Client: How does an antibody grip exposed beta strands where greasy side chains lie among charged ones? That is the problem posed by this transthyretin-like family protein from Pristionchus.

Target: MSALVSLLLLGTLLSATSGKQIRVEVRGNAACSLENKAGTWAMLELYLDKTQRGIVYFDGQYGAIELGGDFDIEEGKNVTPRVKVTHNCFSSKHEASFIITLDPTQETKEIKLPSLLDLKDLTHFSFTRV

Starting Fv: VH: EVQLVESGGSVVQPGRALRLSCAASGIGSSSPLMYWVRQAPGKGLEWLGVIIGTGGTTYYADSVKGRFTISRDNSKNTLYLQMNSLRIEDTAVYYCAKPGLGRAAYGNGMDVWGQGTTVTVSS VL: QSVLTQPRSVSGSPGQSVTISCTGTSSNIGNYNAVSWYQQHPGKAPKFMIYDVSKRPSGVPDRFSGSKSGNTASLIISGLQAEDEADYYCSSYTDNKHIVFGGGTQLTVL

This is the structural model for those sequences.
Amino acid sequence: MSALVSLLLLGTLLSATSGKQIRVEVRGNAACSLENKAGTWAMLELYLDKTQRGIVYFDGQYGAIELGGDFDIEEGKNVTPRVKVTHNCFSSKHEASFIITLDPTQETKEIKLPSLLDLKDLTHFSFTRV
Amino acid sequence: EVQLVESGGSVVQPGRALRLSCAASGIGSSSPLMYWVRQAPGKGLEWLGVIIGTGGTTYYADSVKGRFTISRDNSKNTLYLQMNSLRIEDTAVYYCAKPGLGRAAYGNGMDVWGQGTTVTVSS
Amino acid sequence: QSVLTQPRSVSGSPGQSVTISCTGTSSNIGNYNAVSWYQQHPGKAPKFMIYDVSKRPSGVPDRFSGSKSGNTASLIISGLQAEDEADYYCSSYTDNKHIVFGGGTQLTVL
């Protein structure tokens, strides 16, 4: 299973365009390496600043993460993309949450996830506990 | 294979309370996202709210915020809607719904629906 | 008043194509790729037809398609059949994890 991280740079060169389009793509693969995954789940939320722009979830079965798209923003404004991950892969009775924060941008930014995002083993992440 | 079954709908007077249940069964019946939606007679669909995760983070439509409470009992795989201070305009068929199973689905879609339970508020 | 605006009714003949529009704002359809479409026959629960603007759930025929441009989403039904006669609702994610529906469109197959 390979993670795909796709980055498309979108800009406007046309005088008729009043704002800017940016492209944010989060791609990868989610996994939960518990022996029994029944009753486990994970939810990934894309935020541009405080506004949620997308969501993907997994329900006992895990696989490709495809999150993002093209977004209109005001010219000259930077946005800070964030991915909030919520899951119970440590234990079906306990939720855990963390946030992956990207640098502010007016441009398309690549989110670097591990090729396999194993929710049981997060030692390869830099994240903010929530 | 996933089934949602609502129950608890009845005829009640304005100002009363009523609790609806939504029992989930089948493979993939657990979900971090569960929704309530209603439909008044001859009218369109109205989203009421969502419960997220096993700890019960909730969001509500403005029309019911403060009067309705969504909760869940994960051990019974059951979703609840507590409706207080019922009004005549709360008369509707009430549905529970969830996103699809077994895929990396975007969580804003309501793939699985129950058949609904009817609440009538009249004096 | 519905946040998303749909025509009250549309009609078509068998074999033709029809388009149902769904107009919102930048706070919903414009800024989110999270438009869904639901089909509802009388007395039945809604059926999931389109998600994420243009994707079809398993079992939905490819004659149902979706798109959006700016603040307007469209459901396109080609090869219209009698069983397509139903009410159709769009929905979108909006700010604060809310979902909003359109007012519904009655499709008549003549």

Consultant: It has to cover the nonpolar surface while giving buried polar groups partners. Every structure and binding effect here is computed, not measured. H: and L: mark the antibody's heavy and light chains, target residues have no prefix, and numbering is sequential along each chain.

Client: Any binding benefit from H:Y106->F/L:Y32->R?

Consultant: None, it's a predicted liability. L:Y32 in CDR-L1 lies against Q52 and R53 and hydrogen-bonds to the Q52 backbone, while H:Y106 in CDR-H3 only grazes I55 and V56. The variant can't be placed reliably, so the cause stays unclear.

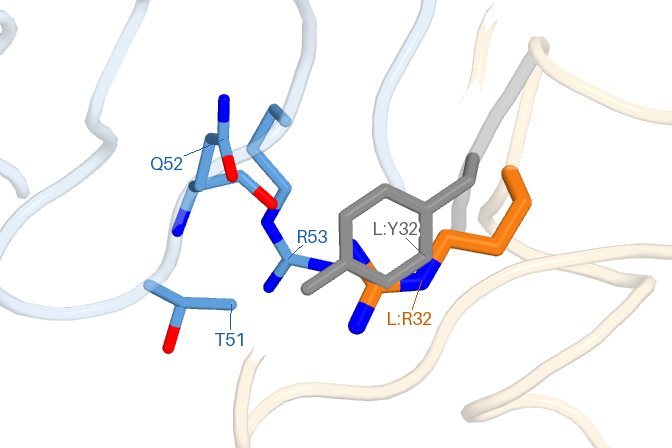
L:Y32->R laid onto the earlier pose near T51, Q52 and R53, with the old side chain gray, the new orange and target residues blue. Dashes in these pictures mark polar contacts in a single prediction; the description keeps to bonds found in a majority of the models.

Client: Is the L:K97->Y variant a stronger or weaker binder than the start?

Consultant: Stronger, as predicted by the modelling, so it carries forward. This CDR-L3 lysine forms a salt bridge with E45 and contacts Y47 and Q52; tyrosine hydrogen-bonds to E45 instead. It may satisfy the carboxylate without the cost of burying a second charge.

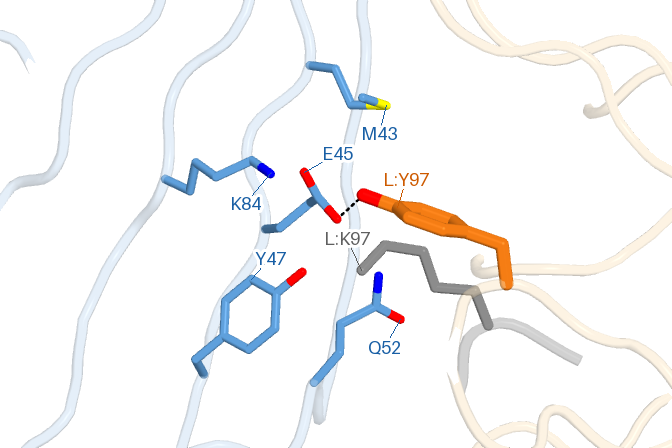
L:K97->Y beside E45, Y47 and Q52.

Client: True or false: H:S30->T would outperform the best design so far.

Consultant: False, they're expected to roughly tie, and serine stays. Either CDR-H1 residue rests against G39, so the extra methyl seems to add little.

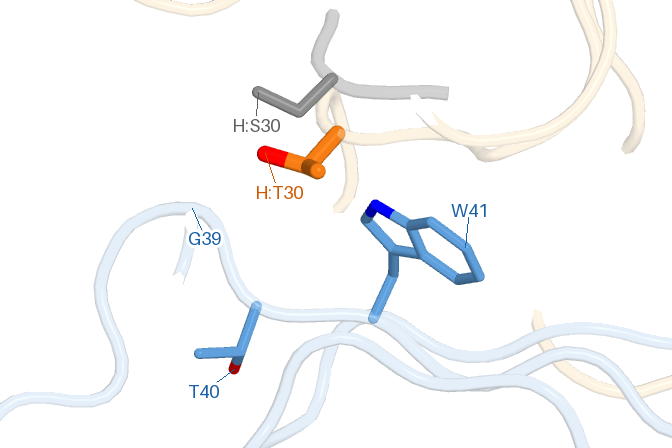
H:S30->T beside G39, T40 and W41.

Client: Does binding gain from H:G100->E/H:L101->R?

Consultant: Yes, a large predicted benefit, and both are kept. In CDR-H3, leucine hardly reaches D59, whereas arginine forms a salt bridge with it, lies against Y57 and takes over H:G100's backbone hydrogen bond to Y57. H:E100 only brushes Y57. Charge pairing is the likely reason, though neither mutation is tested alone.

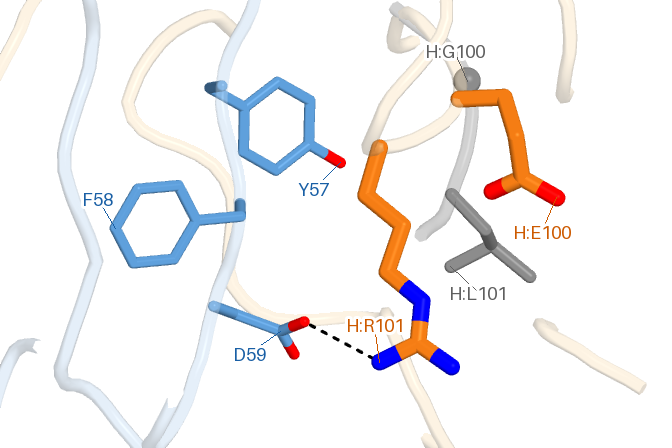
H:G100->E/H:L101->R beside Y57, F58 and D59.

Client: Is H:N108->Y stronger or weaker?

Consultant: Neither, it's modelled about on par and isn't kept. Tyrosine retains this CDR-H3 position's contact with I55 and adds a hydrogen bond to Q52, but H:A104 loses V56 and L67, perhaps cancelling the gain.

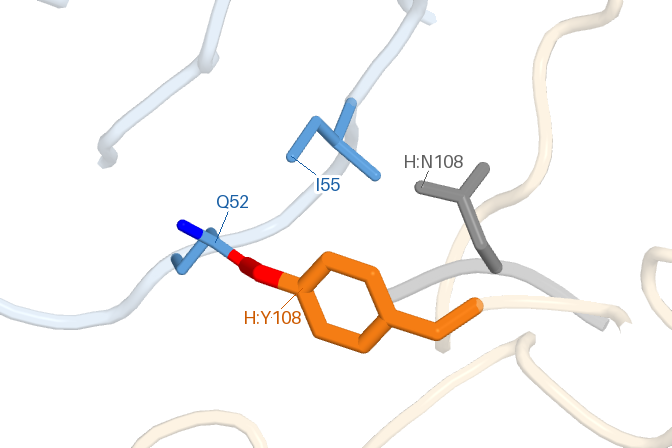
H:N108->Y beside Q52 and I55.

Client: True or false: H:G28->V/H:P32->F would bind better.

Consultant: False, it's predicted to underperform badly. In CDR-H1, H:P32 nestles against W41, M43 and Y57, while H:G28 skims Y57 and D59. No dependable arrangement emerges for the variant; the added bulk may not fit.

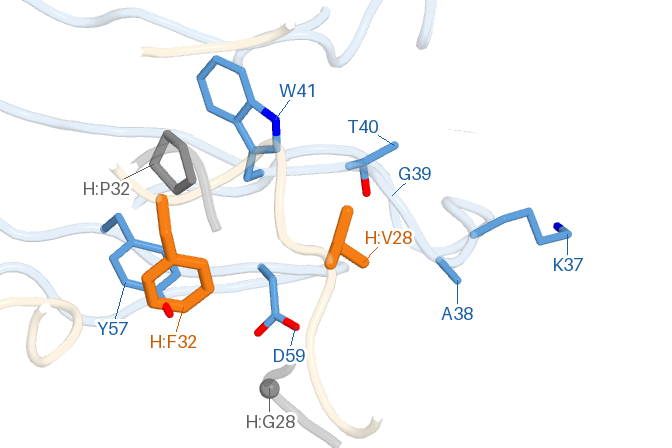
H:G28->V/H:P32->F laid onto the earlier pose near W41, Y57 and D59.

Client: Any benefit from H:S30->T/H:T54->L?

Consultant: Yes, a predicted benefit, making this the best design so far. H:L54 in CDR-H2 keeps the backbone hydrogen bond to E95 and adds packing against W41, K93, H94 and E95. H:T30 still touches G39 but loses serine's hydrogen bond there. Since threonine alone is neutral in the earlier design, leucine's nonpolar reach probably matters more.

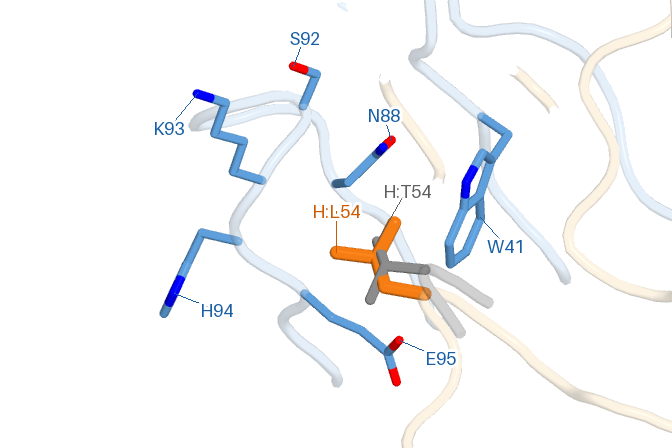
H:T54->L beside W41, K93, H94 and E95.

Client: Stronger or weaker with H:Y106->Q/L:Y97->S?

Consultant: Far weaker, by prediction. By now H:Y106 touches F71 and pairs backbones with G54, while L:Y97 hydrogen-bonds to E45 and Y47. In the variant the antibody shifts, with glutamine meeting L67 and serine bonding to Q52. The two rings may help fix its orientation.

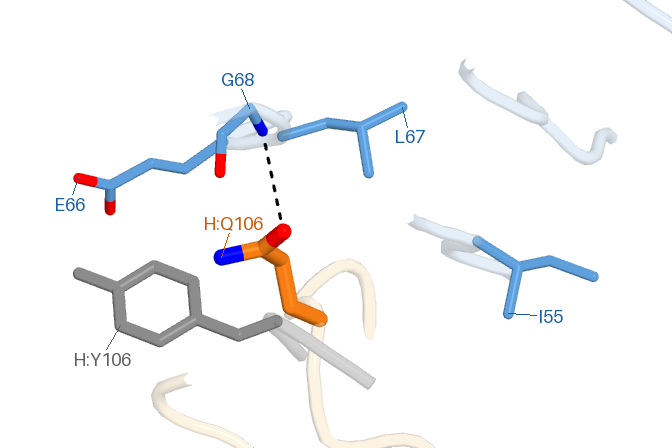
H:Y106->Q near I55 and L67, with the old binder laid onto the new pose.

Client: True or false: H:R101->H/L:Y97->K would come out ahead.

Consultant: False, it's expected to fall far behind. Histidine keeps the Y57 contacts but trades the D59 salt bridge for a hydrogen bond to that residue's backbone. Lysine pairs with E45 but loses Y47. Being shorter and mostly neutral, histidine probably substitutes poorly for arginine, though both mutations may contribute.

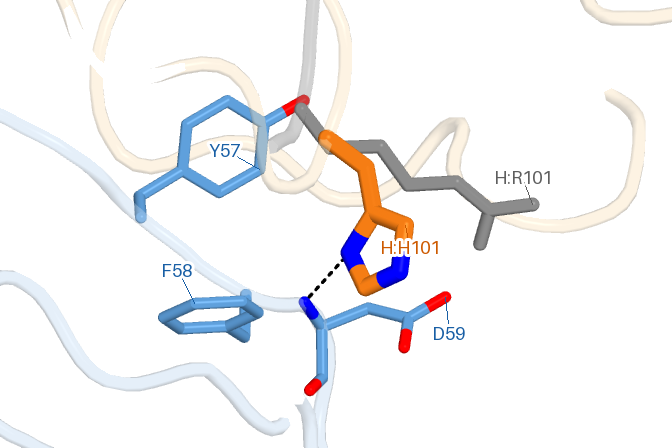
H:R101->H beside Y57, F58 and D59.

Client: Is there anything to gain from H:L54->F/L:Y93->T?

Consultant: Nothing, it's a large computed liability. Phenylalanine keeps W41 and reaches N88 but gives up K93 and H94. In CDR-L3, threonine loses tyrosine's contact with Q52, and CDR-L1 loses contacts with R53 and T51. A flat ring may suit the K93 loop less than a branched chain does.

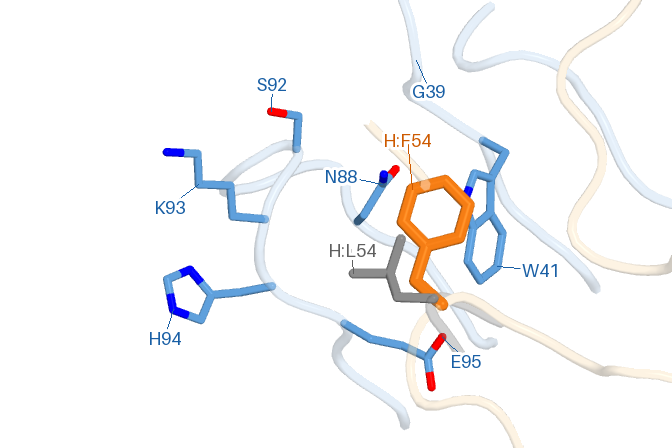
H:L54->F beside W41, N88, K93 and H94.

Client: Is H:G53->R/L:Y97->L a stronger or weaker binder?

Consultant: Weaker, in the prediction. The CDR-H2 arginine gains a salt bridge with E45, where glycine has almost no target contact, but sits close to positively charged K84. Leucine meets I55 and Q52 instead of bonding to E45 and Y47, and the antibody moves. Repulsion and the missing hydroxyl are both plausible costs.

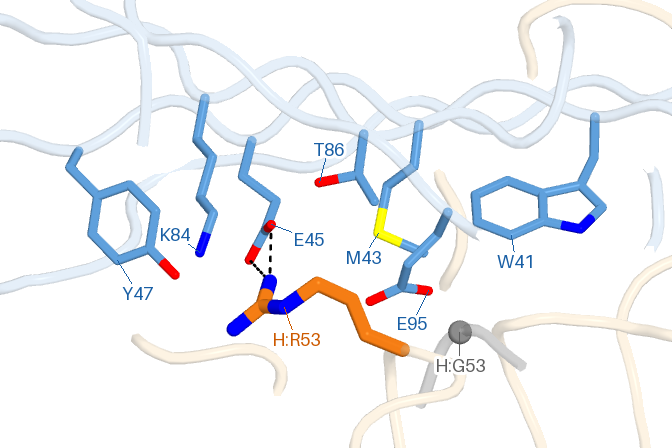
H:G53->R beside E45, K84 and T86.

Client: True or false: L:Y93->S would beat the best design so far.

Consultant: False, a near tie is predicted, and tyrosine stays. Serine loses the Q52 contact, while H:N108 picks up a hydrogen bond there. This ring appears dispensable, which casts suspicion on phenylalanine in the earlier pair.

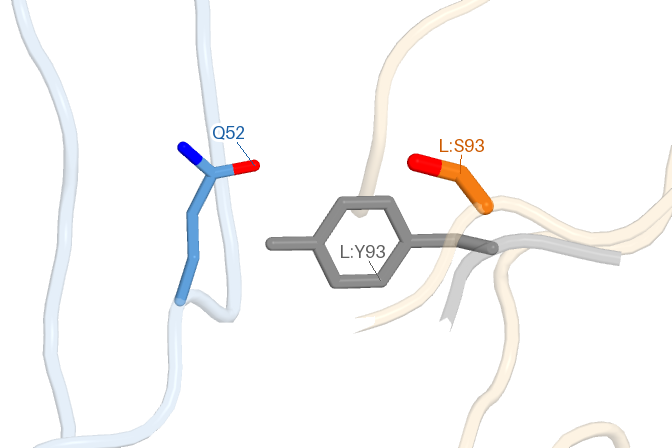
L:Y93->S beside Q52.

Client: Any binding benefit from H:L54->Y/L:Y93->R?

Consultant: None, the modelled loss is large. Like phenylalanine, tyrosine keeps W41 but loses K93 and H94. Arginine scarcely reaches Q52, and the same CDR-L1 contacts disappear. That again suggests an aromatic fits poorly in place of H:L54, although it isn't tested alone.

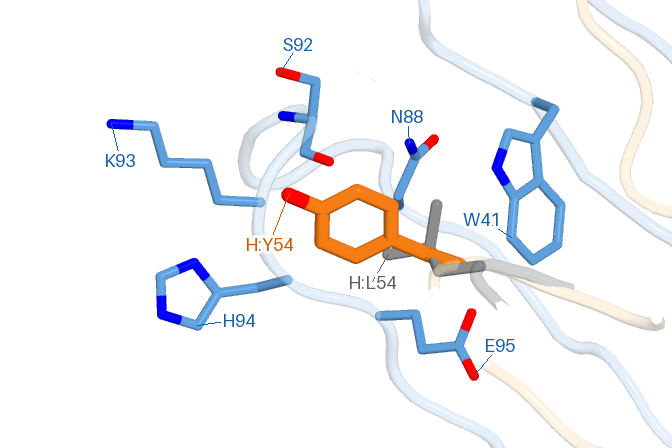
H:L54->Y beside W41, K93, H94 and E95.

Client: Is L:Y97->K by itself stronger or weaker?

Consultant: Predicted weaker. The hydrogen bonds to E45 and Y47 vanish, and lysine finds no lasting partner. The drop is smaller than when H:R101->H accompanies it, suggesting that losing the arginine has its own cost.

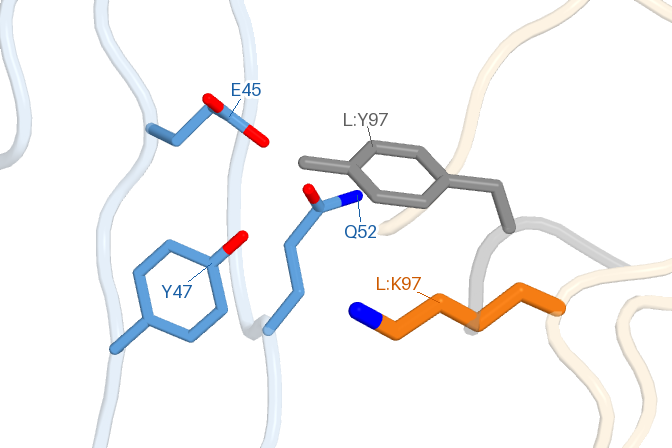
L:Y97->K beside E45, Y47 and Q52.

Client: True or false: H:P32->V would improve binding.

Consultant: False, it's computed to do far worse. Valine still touches W41, M43 and Y57 and even adds a backbone hydrogen bond to D59, so its own contacts don't explain this. Elsewhere H:T30 loses G39, H:L33 loses M43 and H:L54 loses K93. Proline's rigidity may hold the loop in shape.

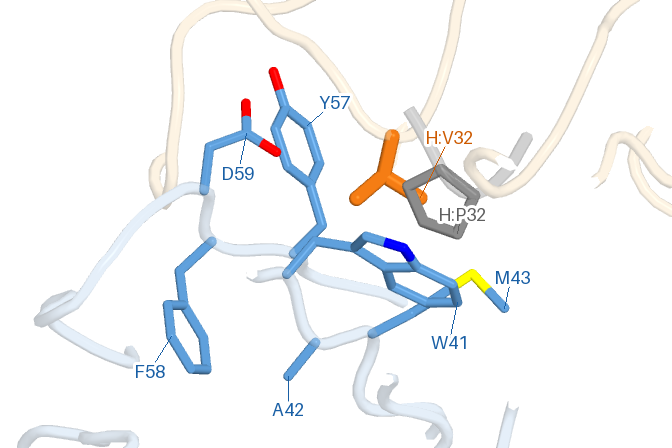
H:P32->V beside W41, M43, Y57 and D59.

Client: Does H:P99->L/H:R101->Y bring any benefit?

Consultant: No, it's a major predicted liability. Leucine still touches Y57 and tyrosine rests against D59, but both backbone hydrogen bonds to Y57 go, along with the salt bridge, and the antibody repositions. Packing apparently can't replace these polar links from CDR-H3.

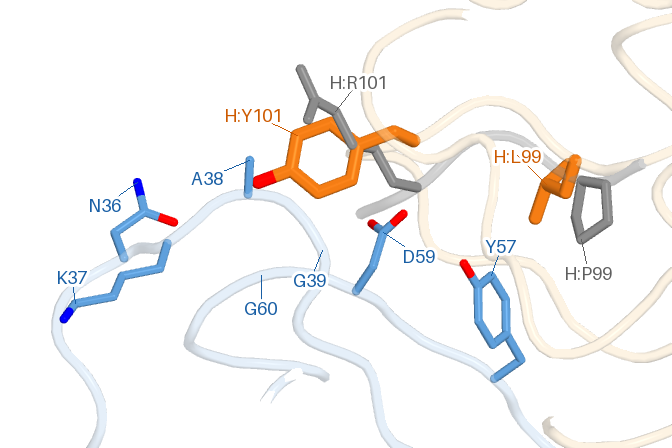
H:P99->L/H:R101->Y near Y57 and D59, with the old binder laid onto the new pose.

Client: Is the H:S31->K/H:P99->Y variant stronger or weaker?

Consultant: Much weaker, as modelled. In CDR-H1, serine touches Y57, whereas lysine hydrogen-bonds to it and forms a salt bridge with D59. But tyrosine loses H:P99's backbone bond to Y57, and the shifted antibody sheds contacts with G39, M43 and H94. This proline may also shape its loop, though its effect isn't isolated.

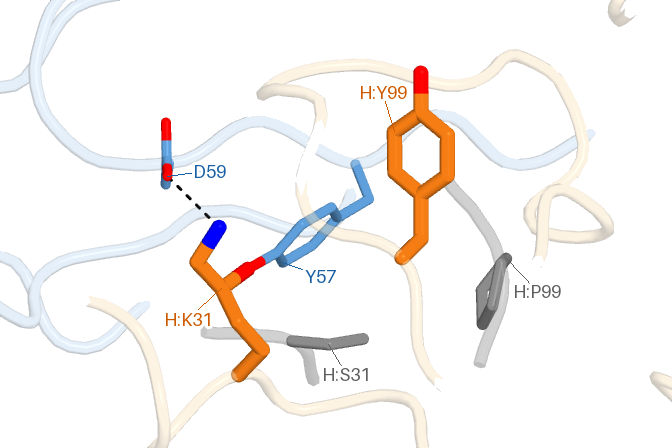
H:S31->K/H:P99->Y beside Y57 and D59.

Client: Which design is best overall?

Consultant: The one carrying H:S30->T/H:T54->L/H:G100->E/H:L101->R/L:K97->Y. It's predicted to bind far better than the start, with a confidently modelled interface.

Final Fv: VH: EVQLVESGGSVVQPGRALRLSCAASGIGSTSPLMYWVRQAPGKGLEWLGVIIGLGGTTYYADSVKGRFTISRDNSKNTLYLQMNSLRIEDTAVYYCAKPERGRAAYGNGMDVWGQGTTVTVSS VL: QSVLTQPRSVSGSPGQSVTISCTGTSSNIGNYNAVSWYQQHPGKAPKFMIYDVSKRPSGVPDRFSGSKSGNTASLIISGLQAEDEADYYCSSYTDNYHIVFGGGTQLTVL

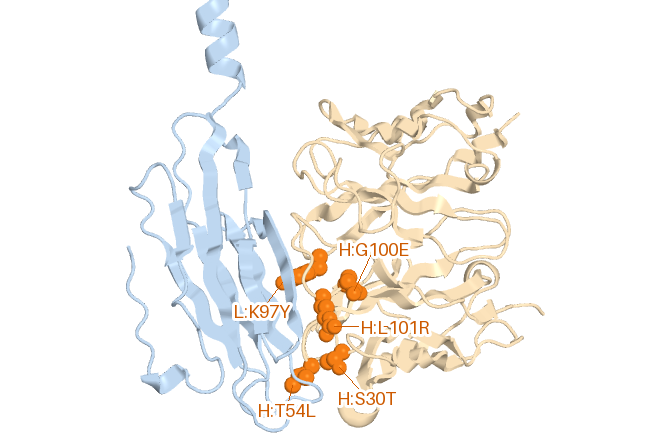
The final complex, with the target pale blue, the binder pale orange and side chains that differ from the start as orange spheres.

Client: So what does this target want from a binder?

Consultant: The predictions favor a CDR-H3 whose backbone hydrogen-bonds along the strand at G54, I55 and Y57, with H:R101 supplying a long, positive side chain for D59. They favor compact, rigid H:P32 against W41, M43 and Y57, branched, nonpolar H:L54 between W41 and the K93 loop, and L:Y97 offering its hydroxyl to E45 and Y47. There is some latitude at H:T30, H:N108 and L:Y93.

They disfavor replacing H:P32 or L:Y97 and, on evidence from paired mutations, replacing H:P99 or H:R101 or swapping H:L54 for an aromatic. A new salt bridge brings no predicted gain in the variants that also displace the antibody and lose existing contacts.